A helix-borne glutamate, hydrogen-bonded to the starting nanobody's CDR2, marks the site addressed here on a LysR-family transcriptional regulator from Pseudomonadota (possibly a single domain of it). All structures and binding outcomes below are computed, and none comes from an experiment.

Target sequence: MECRHLRCLLAVAEELHFARAAERLHIEQSPLSRAIKELEADLGEQLFVHTSRSTRLTRAGKLFLEHVPRVSARTPASFVPRIWHGSNVTA

Starting nanobody (VHH): QVQLVESGGGLVQPGRSLRLSCAASGYDVSDAVLAWYRQAPGKQRELVASITILGTTNYADSVKGRFTISRDNGKNTVYLQMNSLKPEDTAVYYCNVDRDNYWGQGTQVTVSS

Predicted structure:
Amino acid sequence: MECRHLRCLLAVAEELHFARAAERLHIEQSPLSRAIKELEADLGEQLFVHTSRSTRLTRAGKLFLEHVPRVSARTPASFVPRIWHGSNVTA
Amino acid sequence: QVQLVESGGGLVQPGRSLRLSCAASGYDVSDAVLAWYRQAPGKQRELVASITILGTTNYADSVKGRFTISRDNGKNTVYLQMNSLKPEDTAVYYCNVDRDNYWGQGTQVTVSS
């Protein structure tokens, strides 16, 4: 959940398009959307605004991503959740 | 209200270089996926290069290693450096901002002996 949410966030931020981000991650769009909604609920902030033609970062999303780059994609997909329990990737 | 102005196109010999520029107004290029597309006569428009807000680039196979997309957020401008040009690169090149939402008018690039 922890590294998975970060990877989902970065993919949507890269693509600014949920379907394309899901394709990049090799998952369905529904689980991707759910992962982003879970992250937003945990943060208490919306990170994306979605219209019929566009996906955009909110101000909170931009600020959050600025802090995330300090924790680059150092975690492999196969990394067990243990990787951040001591340091937690609290974005 | 969003305006995209391409420049830098022209007629050049094979093997030469051109740099395309696209100056945006009414939109902050740091907030969107940026791309260059091209369309040759009688062909469908195709993606040439894209760059994300995180700086990740993607290129059509036909231009990899020869073309470079970049952006200057301070000048609100996106660039396409085109090296080692081939006759097959002849097309109208379009600047694109925010996926399908905003397009420039196009600039002609012709590579011919």

Numbering is sequential along each chain, not an antibody scheme. In the binder's CDR2, Thr52 and Thr56 hydrogen-bond to that glutamate, target Glu14, while Leu54 rests against it and Ile53 lies on target Ala13 and Leu57. In CDR1, Tyr27 meets target Arg56, Asp31 pairs with target Lys62, and Val33 touches target Leu16. In CDR3, Asp98 engages target Ser54 and Arg56, and Arg99 engages target Glu15. Each round alters the baseline, the best design so far, and is compared with it.

Round 1 introduces D31Y, which is predicted to destabilize the complex greatly. Tyrosine removes the CDR1 charge that pairs with target Lys62, and the variant finds no reliable placement in which the ring could compensate.

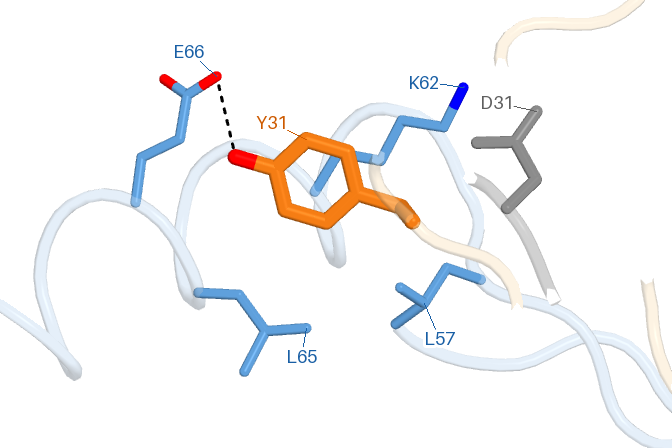
D31Y near target Leu57, Lys62 and Leu65, with the old side chain gray, the new one orange and target residues blue. Throughout, dashed lines are the polar contacts of just the one model drawn; the description keeps to bonds found in a majority of the models.

In round 2, D31W and R99L together lower predicted affinity sharply. The salt bridges to target Lys62 and Glu15 both lose their binder partners to hydrophobic residues. The binding mode becomes uncertain, and neither change can be singled out.

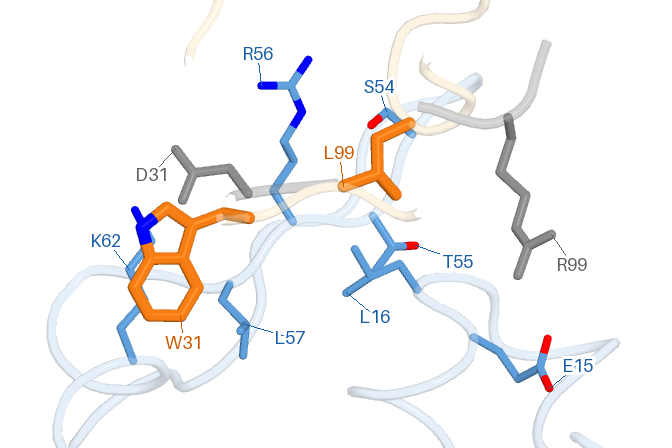
D31W and R99L overlaid on the baseline pose, near target Glu15, Leu16 and Lys62.

Round 3 combines L54Y and N101F, and the variant is predicted to bind far more weakly. Binder Leu54 lies against target Glu14, whereas Asn101 in CDR3 only grazes target Arg53 and Ser54. Either ring may be too bulky, but no dependable structure emerges to test this.

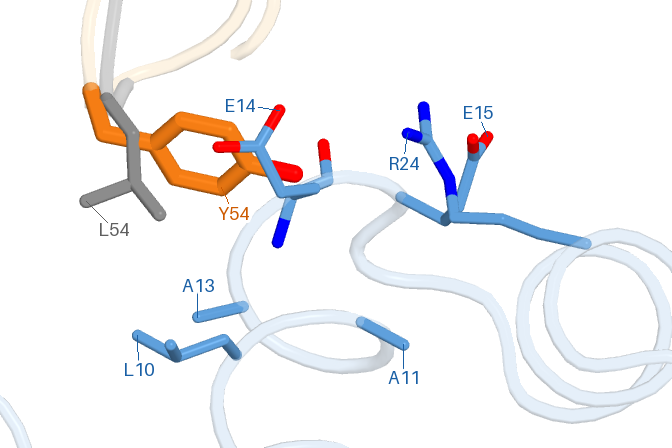
L54Y overlaid on the baseline pose, near target Leu10, Ala13 and Glu14.

D98Y, in round 4, is expected to reduce affinity greatly. The aspartate hydrogen-bonds to target Ser54 and forms a salt bridge with target Arg56. With tyrosine the complex is poorly defined, which suggests that this patch favors a compact, acidic partner.

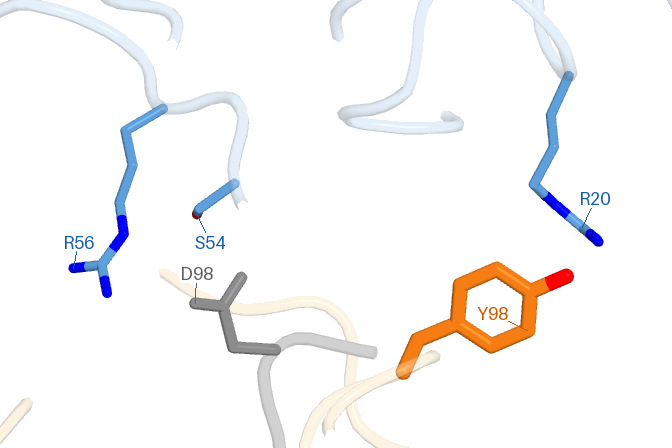
D98Y overlaid on the baseline pose, near target Arg20, Ser54 and Arg56.

Round 5 applies D31Y, V33I and L34M in CDR1, and predicted affinity increases. In place of the salt bridge, Tyr31 lies against target Leu57, Arg59 and Lys62; the long stems of basic side chains can make good surfaces for a ring. Ile33 keeps target Leu16 and also reaches Glu15, while Met34 makes no lasting contact. Elsewhere, binder Leu54 gains target Ala13, Asp100 pairs with target Arg56, and Asp98 loses its bond to target Ser54. Because D31Y alone fares badly, the tyrosine apparently depends on one or both accompanying changes. All three enter the baseline.

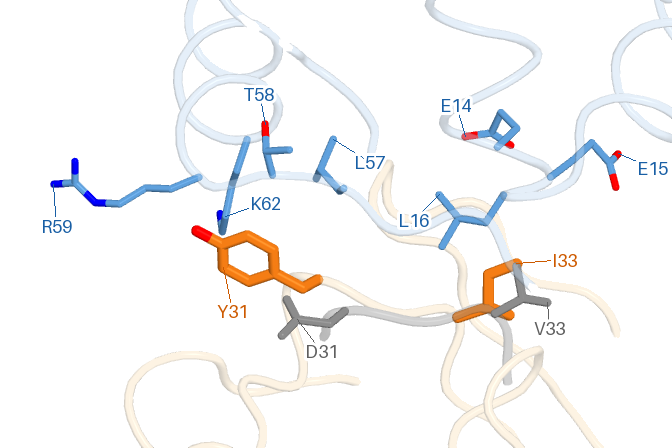
D31Y and V33I with target Glu15, Leu16, Leu57, Arg59 and Lys62.

With Y31T in round 6, the binder is predicted to bind much more weakly. Threonine touches target Leu57 and makes a backbone-to-backbone hydrogen bond with it, but no longer reaches Arg59 or Lys62. Binder Tyr27 settles against target Arg56, while Arg99 loses its salt bridge to target Glu15 and its contact with Arg20. The new bond seems a poor exchange for the ring's coverage.

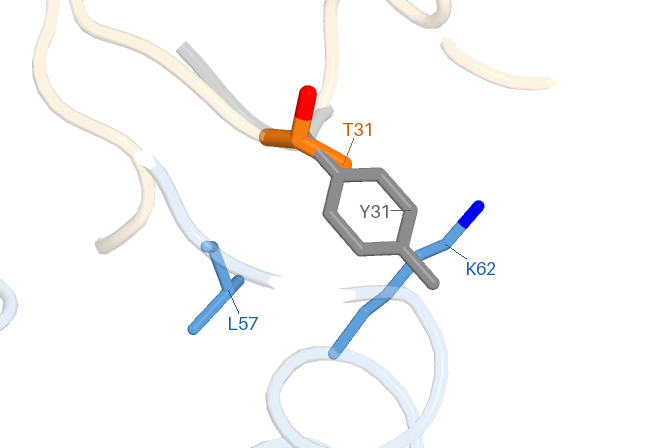
Y31T near target Leu57 and Lys62, with the old binder overlaid on the new pose.

Round 7 pairs Y31D with R99Y, a combination predicted to destabilize the complex severely. Restoring aspartate gives up the ring's contacts, and tyrosine lacks the charge with which binder Arg99 holds target Glu15. No convincing arrangement remains, and the two losses cannot be separated.

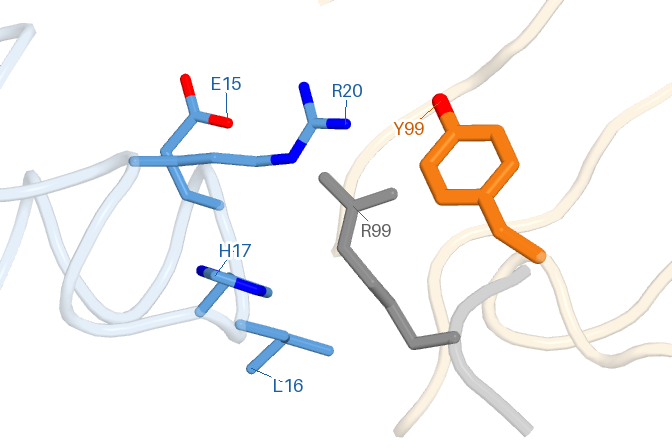
R99Y overlaid on the baseline pose, near target Glu15, His17 and Arg20.

Predicted affinity falls steeply with Y31R and T56G in round 8. Arginine would bring positive charge toward target Arg59 and Lys62, and glycine removes the CDR2 hydroxyl beside target Glu14. Both are plausible costs, although the variant cannot be placed with confidence.

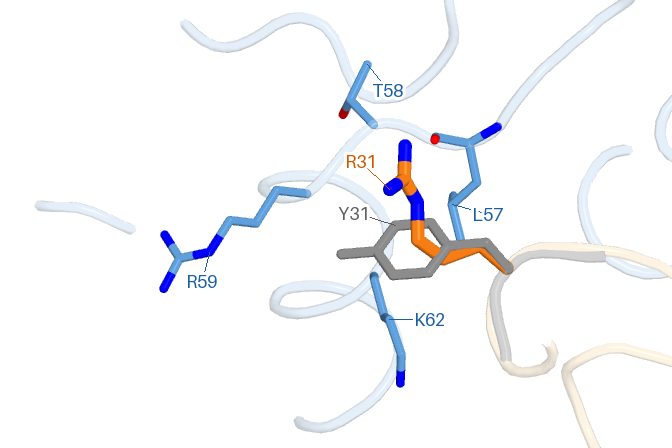
Y31R overlaid on the baseline pose, near target Leu57, Arg59 and Lys62.

Round 9 makes the single change Y31Q, which is expected to reduce affinity by a wide margin. Glutamine is flexible and polar, and probably cannot replace the broad face that tyrosine presents to target Leu57, Arg59 and Lys62. Its own contacts are unresolved.

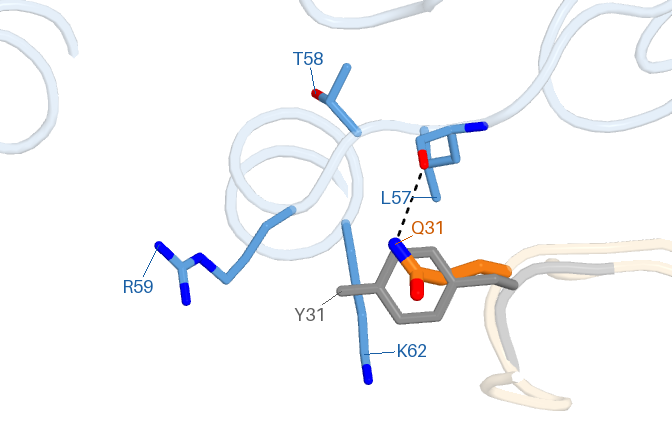
Y31Q beside target Leu57, Thr58, Arg59 and Lys62.

A32G, in round 10, is predicted to stabilize the complex. Alanine and glycine alike only brush target Leu16, so local contacts do not explain the gain. Binder Tyr102 acquires a hydrogen bond to target Arg56, perhaps because a smaller, more flexible CDR1 residue lets the loops settle differently. Gly32 joins the baseline.

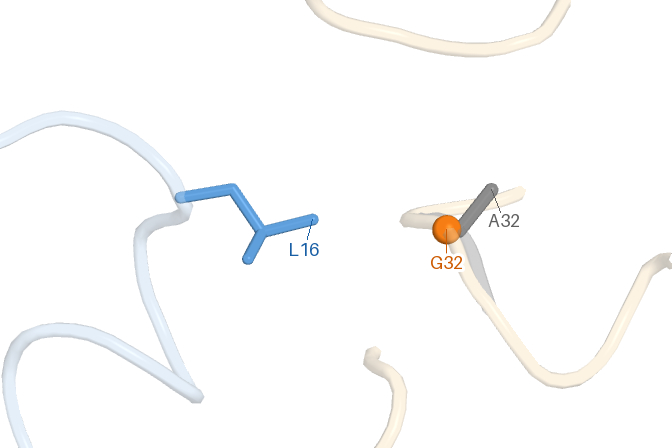
A32G beside target Leu16.

Round 11 brings Y31F, G32Y and L54N, and the resulting binder is predicted to bind far more weakly. It loses the hydroxyl at position 31, gains bulk beside target Leu16, and puts a polar amide where leucine touches target Ala13, Glu14 and Leu65. With the docking uncertain, the value of the hydroxyl itself stays open.

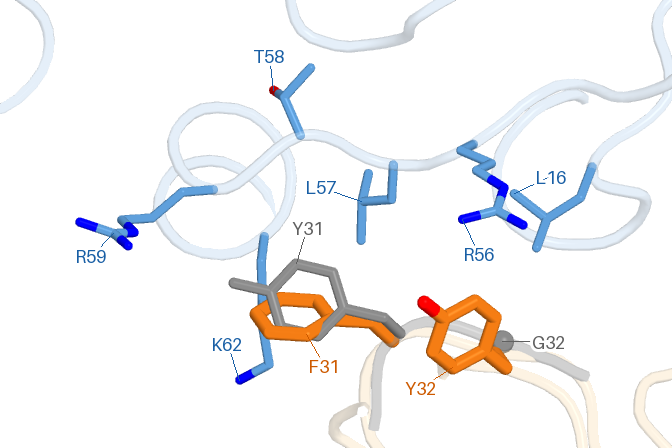
Y31F and G32Y overlaid on the baseline pose, near target Leu16, Leu57, Arg59 and Lys62.

Under Y31L in round 12, predicted affinity decreases greatly. Leucine retains target Lys62 but not Leu57 or Arg59. Binder Asp28 gains a salt bridge to target Arg59, while the bond from Tyr102 to target Arg56 disappears. Hydrophobicity alone thus appears insufficient at position 31.

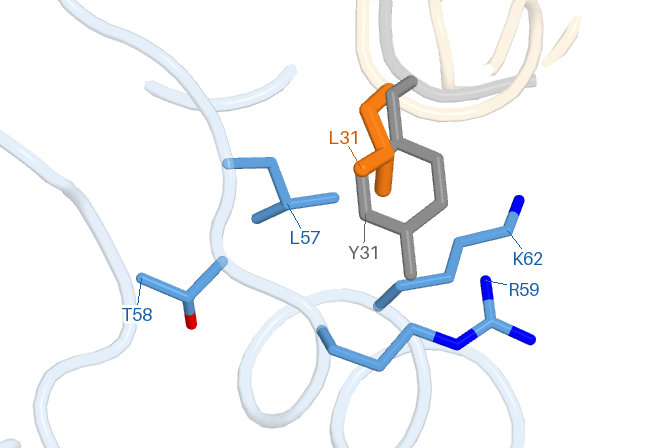
Y31L beside target Leu57, Arg59 and Lys62.

Round 13 introduces L54S and D100F, which are predicted to destabilize the complex strongly. Serine offers little surface to target Ala13 and Leu65. Phenylalanine removes the CDR3 carboxylate that now engages both target Ser54 and Arg56. Either loss could account for the ill-defined complex.

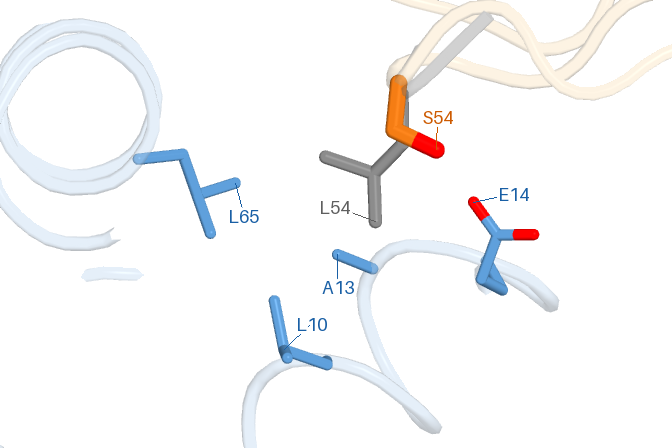
L54S overlaid on the baseline pose, near target Leu10, Ala13, Glu14 and Leu65.

S30Y and L54M, in round 14, are expected to reduce affinity substantially. Binder Ser30 only skims target Lys62, and tyrosine finds no steady partner. Methionine keeps target Glu14 but trades Ala13 and Leu65 for Arg70. The nanobody shifts and its Ile53 also leaves target Ala13, suggesting a poorer seat on the helices.

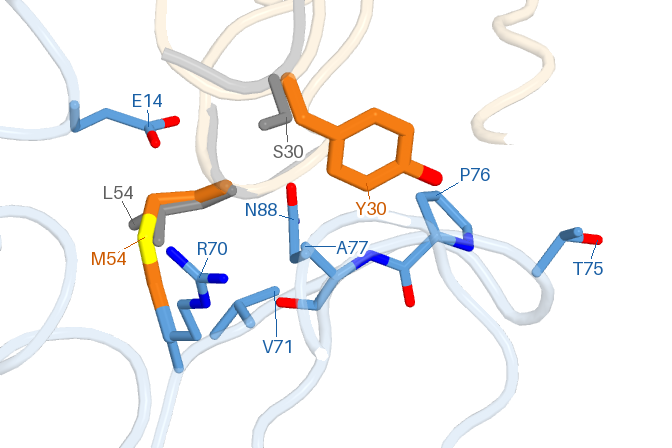
L54M and S30Y near target Glu14 and Arg70, with the old binder overlaid on the new pose.

Round 15 combines S30R with L54I, and predicted affinity drops sharply. Arginine adds a like charge near target Lys62, and isoleucine branches closer to the backbone than leucine, which may spoil the fit against target Ala13 and Leu65. No trustworthy geometry is available to distinguish these explanations.

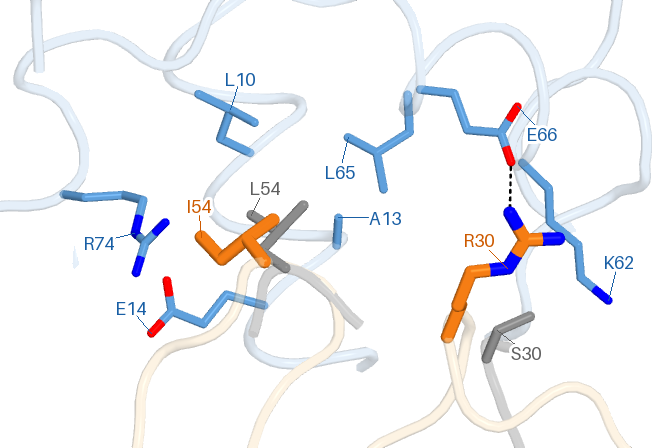
L54I and S30R near target Ala13, Glu14, Lys62 and Leu65.

In round 16, T52S and I53V are expected to enhance affinity. Each trims a carbon from CDR2. Serine keeps the hydrogen bond to target Glu14 without threonine's packing, and valine keeps target Leu57 while releasing Ala13 and Leu16. Binder Leu54 now also reaches target Leu10 and Arg70, with a backbone hydrogen bond to the latter, so smaller neighbors may let it seat more fully. Both changes are carried forward.

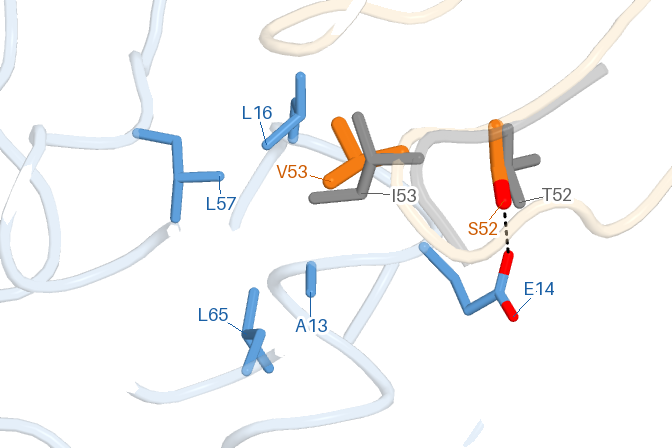
T52S and I53V with target Ala13, Glu14, Leu16 and Leu57.

Round 17 applies L54N, R99N and D100S, which are predicted to destabilize the complex greatly. Small neutral polar residues replace the leucine's broad packing and the charges facing target Glu15 and Arg56. The binder has no clear placement, and the individual costs are unknown.

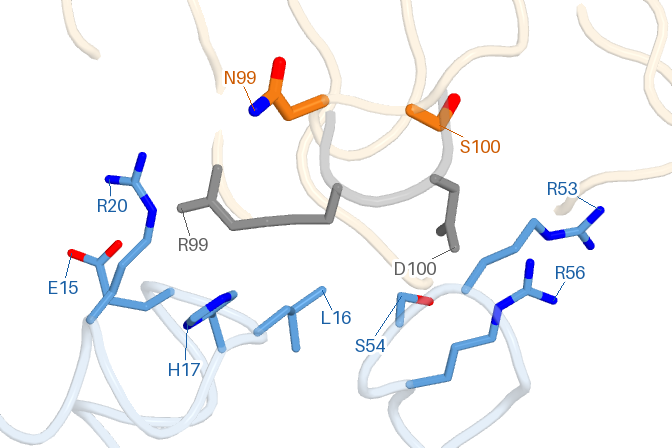
R99N and D100S overlaid on the baseline pose, near target Glu15, Arg20, Ser54 and Arg56.

With Y31K and G55I in round 18, the nanobody is predicted to bind much more weakly. Lysine replaces the ring with a positive charge near target Arg59 and Lys62. Gly55 has no steady target contact, but isoleucine could strain the CDR2 turn. The modelled complex is too uncertain to confirm either idea.

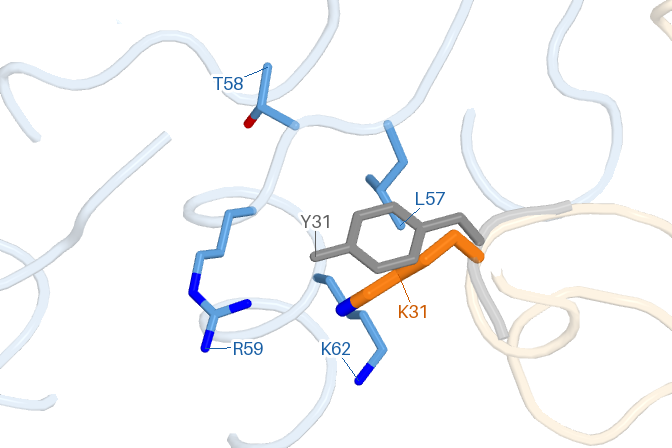
Y31K overlaid on the baseline pose, near target Leu57, Arg59 and Lys62.

The best design overall is that of round 16, carrying D31Y, A32G, V33I, L34M, T52S and I53V. It is predicted to bind far more tightly than the starting nanobody, with a confidently modelled interface.

Final sequence: QVQLVESGGGLVQPGRSLRLSCAASGYDVSYGIMAWYRQAPGKQRELVASISVLGTTNYADSVKGRFTISRDNGKNTVYLQMNSLKPEDTAVYYCNVDRDNYWGQGTQVTVSS

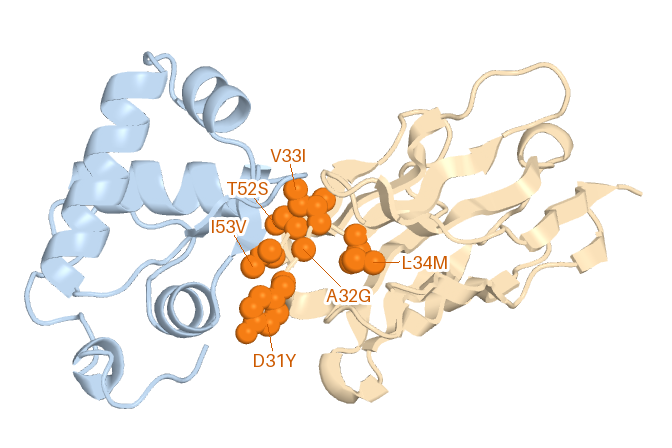
The final complex, with the target pale blue, the binder pale orange and side chains differing from the start as orange spheres.

For this target, the predictions favor a CDR1 tyrosine at position 31 spanning target Leu57, Arg59 and Lys62, provided it comes with support such as Ile33 and Met34, and they favor glycine at position 32. In CDR2 they favor hydroxyls at positions 52 and 56 for target Glu14, a compact valine at 53 for target Leu57, and leucine at 54 against target Leu10, Ala13, Leu65 and Arg70. In CDR3 they favor keeping Arg99 for target Glu15, despite the like charge of nearby Arg20, and keeping Asp100 and Tyr102 for target Arg56. They disfavor threonine, glutamine or leucine in place of Tyr31, and tyrosine in place of Asp98. Added positive charge near target Lys62, replacement of binder Leu54, and loss of the charges at 99 or 100 also look best avoided, although those changes are tested only in combination with others.